# Substitutions in a minibinder against pyridoxamine 5'-phosphate oxidase

Target, pyridoxamine 5'-phosphate oxidase: MDLVIDWRTIRKHFNKSFASNFYVSIASVDVNNNPTVTPIGSLFLNDNPTGFYFEKFPSKLPVHATTNKNICILGVNSNRLFWIKSLFKEKFDTPPAIKLYGVLGEKRKATQKEIERLNRRMKRTNALKGNAYLWKKMDYVRVITFTRVEKINLGKMTSNI

Starting minibinder, 80 residues: GKDESEAKFKAEMEKLFDELEELRDKLDDEEEEGKVDEEDVERAKRLARKILELLYKELKKTGSPKVAVFFILLVIFLNN

The site centered on a target helix exposing hydrophobic L81, I84, L87 and F88, with basic K12, K16, R80, K85 and K89 nearby. The binder met it with helices 1 and 3. All structures and outcomes here are computed predictions, not experimental measurements.

## Step 1: D to P at position 25, E to L at 32

In binder helix 1, D25 formed salt bridges with target K12 and K16, and E32 made a backbone hydrogen bond with target R120. In predicted binding, the pair made the binder far inferior to the starting design.

No reliable complex emerged. Proline removed a complementary charge and may have distorted the helix, though its effect was not isolated.

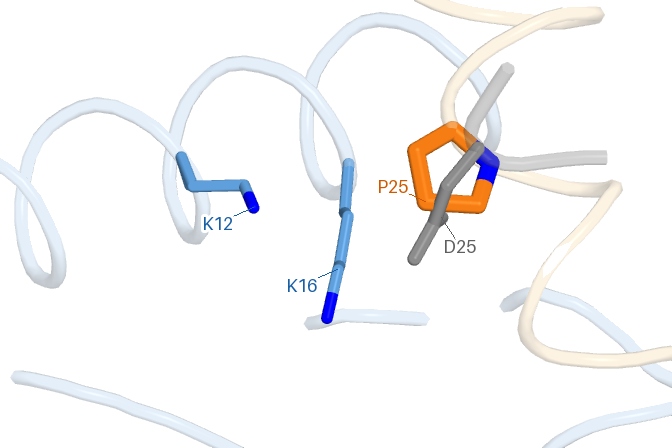
D to P at position 25, with the old side chain gray, the new one orange, and target K12 and K16 blue. These views use one predicted model apiece and draw its polar contacts as dashes; only those that persist from model to model count as bonds in the text.

## Step 2: F to K at position 70, L to K at 73

In binder helix 3, F70 rested against target I84, L87 and F88, and L73 against I84. Following these substitutions, predicted binding was sharply reduced.

The binder could not be placed with confidence, probably because burying lysines against a hydrophobic patch is costly.

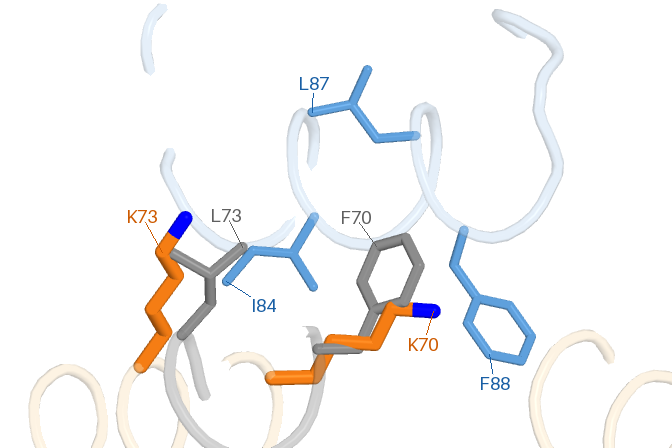
F to K at position 70 and L to K at 73, with target I84, L87 and F88.

## Step 3: E to R at position 21, R to K at 24

Binder E21 paired with target K85, while R24, also in helix 1, grazed target L81. Swapped into the running best, the changes severely impaired modeled binding.

The docking became uncertain. Repulsion between the new arginine and target K85 seemed a likelier cause than the conservative change at 24.

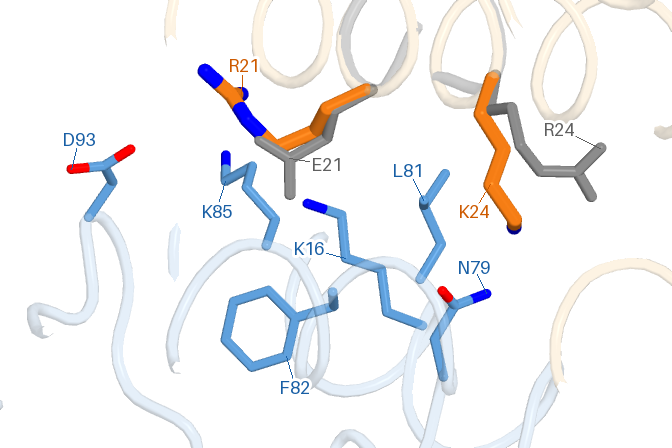
E to R at position 21 and R to K at 24, overlaid on the earlier pose, with target K16, N79, L81, F82, K85 and D93.

## Step 4: F to Y at position 17, F to A at 70

Binder F17, in helix 1, nestled among target L81, I84, K85 and F88, while binder F70 covered target I84, L87 and F88. When the pair was modeled, the complex was greatly destabilized.

No dependable arrangement remained. Alanine may have left a cavity, and tyrosine may have buried an unpaired hydroxyl.

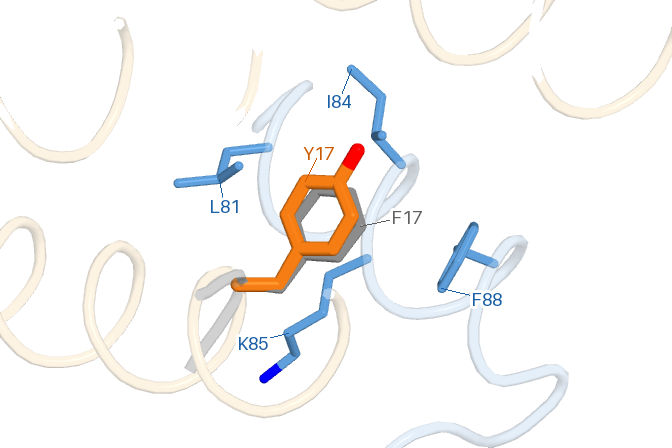
F to Y at position 17, with target L81, I84, K85 and F88.

## Step 5: F to A at position 70, F to Y at 77

Binder F70 contacted target I84, L87 and F88, and F77, farther along helix 3, met target R80 and L81. Taken together, the substitutions appeared to disfavor binding in the model.

The placement was again unreliable. Both variants with A70 had lost ground, suggesting that the ring mattered, although neither isolated it.

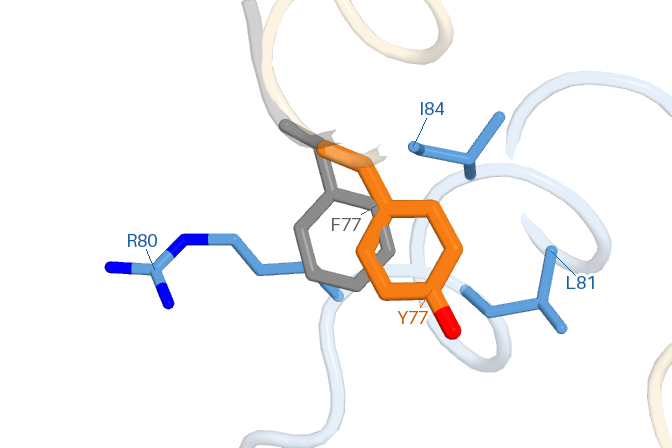
F to Y at position 77, with target R80, L81 and I84.

## Step 6: M to Y at position 13, E to V at 21

In binder helix 1, M13 leaned on target F88 and E21 paired with target K85. Against the running best, this was predicted to be a much poorer binder.

There were no trustworthy contacts to inspect. Valine cannot form a salt bridge and suits helices poorly, and tyrosine may have crowded target F88.

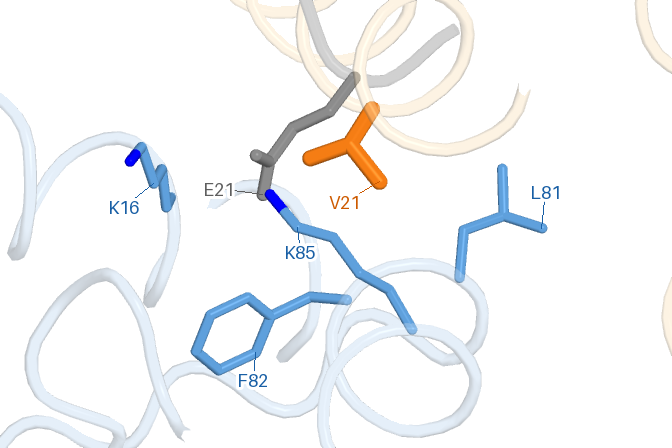
E to V at position 21, with target K16, L81, F82 and K85.

## Step 7: F to E at position 17, L to Q at 73

Binder F17 and L73 both touched target I84, with F17 also reaching L81, K85 and F88. For binding the target, the variant was computed to be far inferior to the running best.

It found no convincing position, presumably because polar side chains complemented the hydrophobic center poorly.

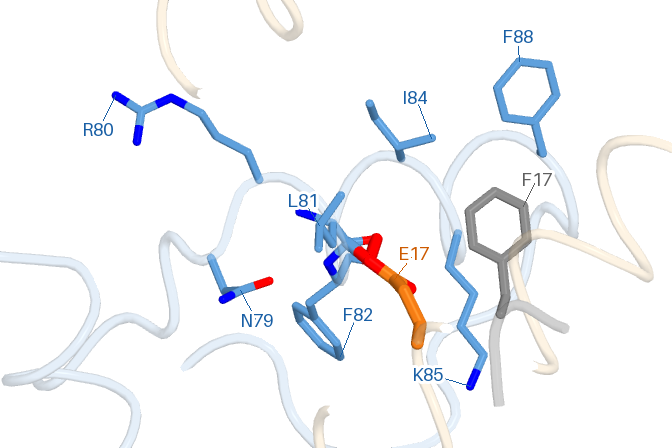
F to E at position 17, with target N79, R80, L81, F82, I84, K85 and F88.

## Step 8: E to L at position 21, F to N at 77

Binder E21 bridged to target K85, and binder F77 lay against target R80 and L81. Following the substitutions, modeled binding was reduced.

Leucine contacted target L81, F82 and K85, while asparagine met target R80 and I84. Position 21 could therefore reach hydrophobic surface, but losing the salt bridge, the ring at 77 or both apparently outweighed that.

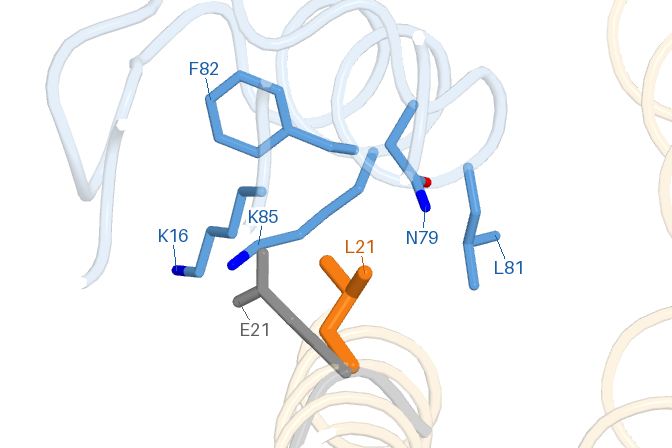
E to L at position 21, with target K16, N79, L81, F82 and K85.

## Step 9: E to R at position 14, D to A at 25

In binder helix 1, E14 touched target F88 and K89, and D25 paired with target K12 and K16. Introduced into the running best, still the starting design, the changes strongly impaired predicted binding.

The model settled on no clear complex. Removing two acids and adding a base probably worked against this lysine-rich surface.

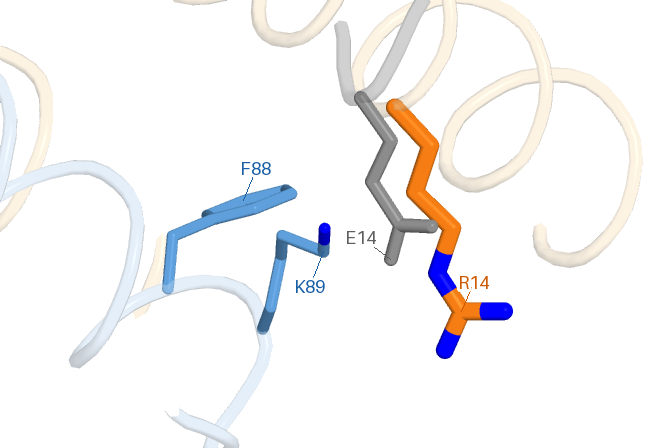
E to R at position 14, with target F88 and K89.

## Step 10: K to N at position 10, E to Y at 21

Binder K10, in helix 1, only brushed target F88, while E21 held its salt bridge to target K85. When the pair was modeled, the complex was stabilized, and this became the running best.

Binder N10 remained marginal, but Y21 lay against target L81, F82 and K85 and hydrogen-bonded to target K16 and N77. The tyrosine plausibly drove the gain by serving both nonpolar and polar neighbors, though it was not tested alone.

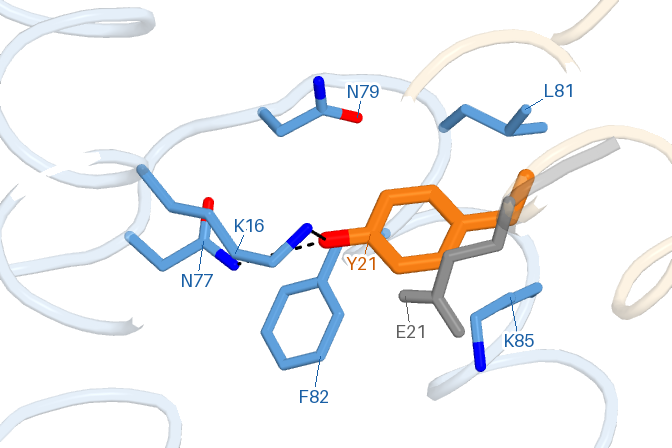
E to Y at position 21, with target K16, N77, N79, L81, F82 and K85.

## Step 11: N to R at position 10, F to Y at 77

Binder N10 scarcely reached target F88, and binder F77 now touched target R80 and I84. Together, the substitutions appeared to favor binding in the model, and both were carried forward.

R10 hydrogen-bonded to the backbone of target F88, while Y77 contacted target L81 as well as R80 and I84. Arginine's reach, the broader aromatic packing or both could have helped.

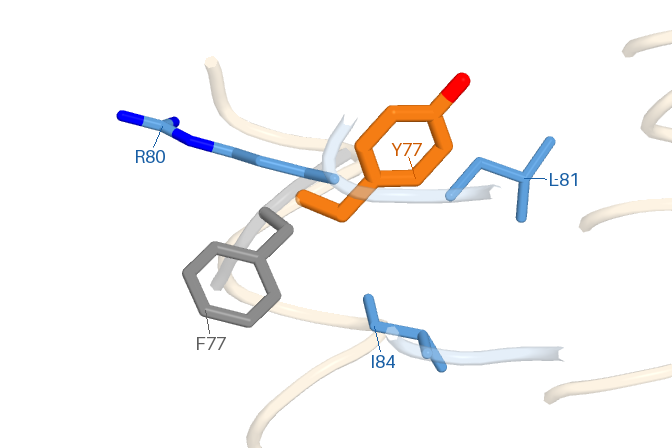
F to Y at position 77, with target R80, L81 and I84.

## Step 12: L to F at position 74, I to D at 76

In binder helix 3, L74 now just grazed target I84, and I76 had no lasting target contact. Against the running best, the variant was predicted to be a better binder, and it took over.

D76 formed a salt bridge with target R80, whereas F74 only skimmed target L81 and I84. The new charge pair was the likelier explanation, although the phenylalanine may have contributed.

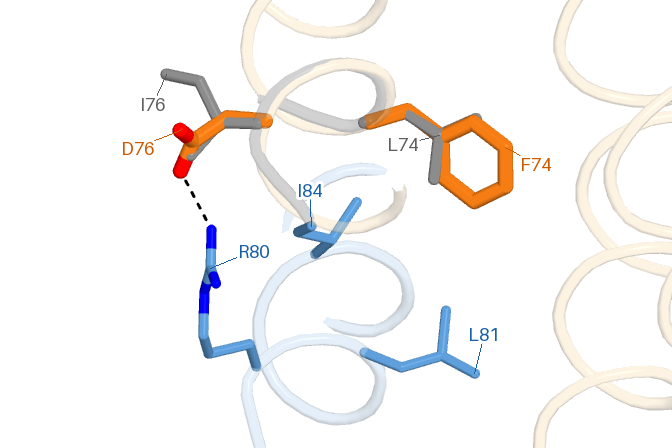
L to F at position 74 and I to D at 76, with target R80, L81 and I84.

## Step 13: F to N at position 17, Y to F at 77

Binder F17 sat among target L81, I84, K85 and F88, and binder Y77 touched target L81 and I84. In predicted binding, the result was far inferior to the running best.

N17 retained only target K85, while F77 kept the tyrosine's contacts. That pointed to lost hydrophobic packing at 17, consistent with the earlier variants there.

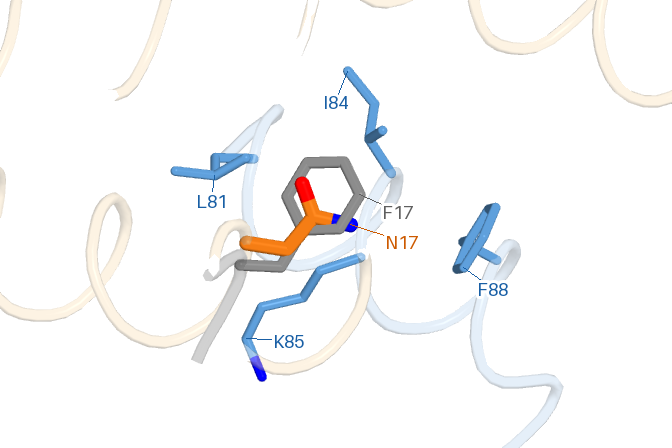
F to N at position 17, with target L81, I84, K85 and F88.

## Step 14: E to P at position 38, Y to K at 56

Binder E38 and Y56, in helix 2, had no persistent target contacts. Following the substitutions, computed binding was essentially unaltered, and the running best stayed.

Neither replacement engaged the target, which probably explained why even proline was tolerated.

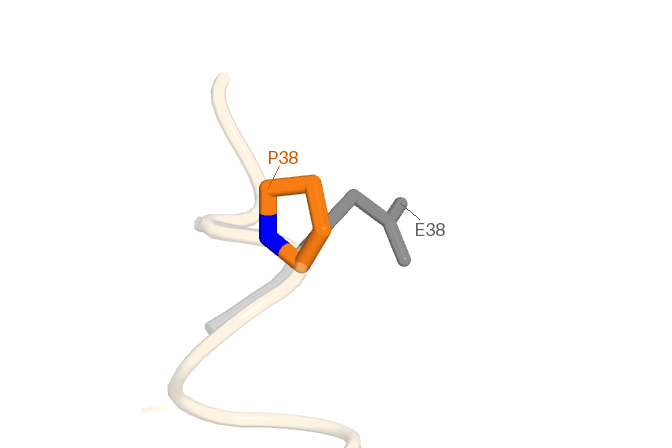
E to P at position 38, with no target residue close enough to draw.

## Step 15: F to Y at position 9, Y to W at 21

In binder helix 1, F9 touched target F88, while Y21 contacted target L81, F82 and K85 and hydrogen-bonded to K16 and N77. Swapped into the running best, the changes hardly altered predicted binding and were not kept.

Y9 still met target F88. W21 lost the hydrogen bonds but lay against target K16, N79, L81, F82 and K85, and binder N80 gained contact with target R80. Extra packing may have offset the lost bonds.

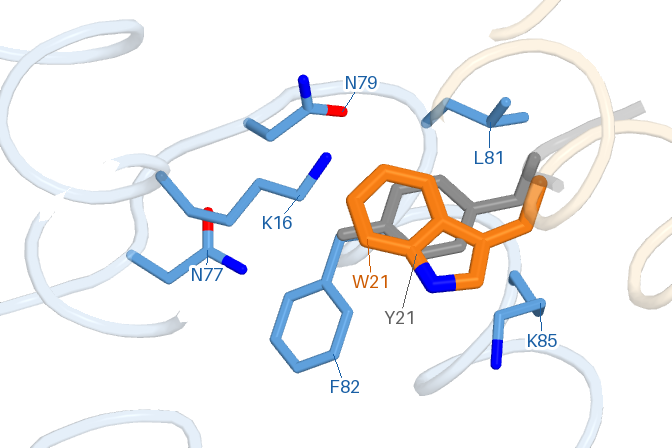
Y to W at position 21, with target K16, N77, N79, L81, F82 and K85.

## Step 16: L to V at position 23, K to S at 57

Neither binder L23 in helix 1 nor K57 in helix 2 consistently touched the target. When the pair was modeled, the complex was practically unaffected, so the running best stood.

Both replacements stayed out of the interface. A salt bridge appeared between binder K66 and target E90, without evident benefit.

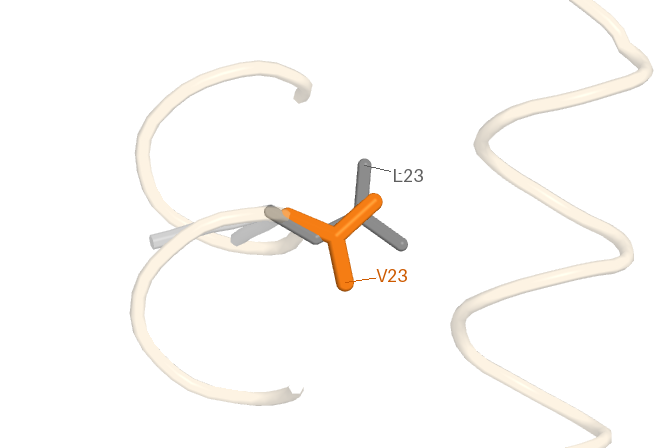
L to V at position 23, with no target residue near enough to show.

## The final design and what the target wants

The best design came from step 12 and was predicted to bind far better than the start. It carried K to R at position 10, E to Y at 21, L to F at 74, I to D at 76 and F to Y at 77.

Final sequence: GKDESEAKFRAEMEKLFDELYELRDKLDDEEEEGKVDEEDVERAKRLARKILELLYKELKKTGSPKVAVFFILFVDYLNN

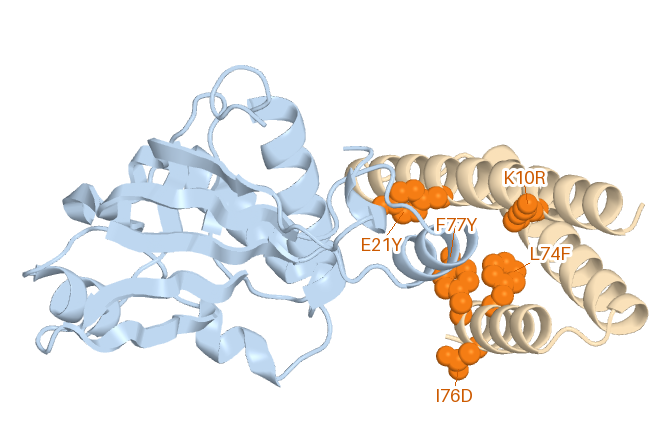
The final complex, with the target pale blue, the binder pale orange and side chains that differ from the start as orange spheres.

The predictions favored a hydrophobic binder face over target L81, I84, L87 and F88, built around F17 and F70 and supported by F9, M13, L20, L73 and an aromatic residue at 77. At binder position 21 they favored a large aromatic, either tyrosine or tryptophan, and arginine at 10 may have helped beside target F88.

Around that core, they favored acids facing the target's bases: binder D18 with K85 and K89, D25 with K12 and K16, and D76 with R80.

Since substitutions came in pairs, individual roles remained inferences. The predictions argued against small or polar replacements in the core, including tyrosine at 17, against proline in the contacting stretch of helix 1, and against trading acids for bases opposite the target's lysines.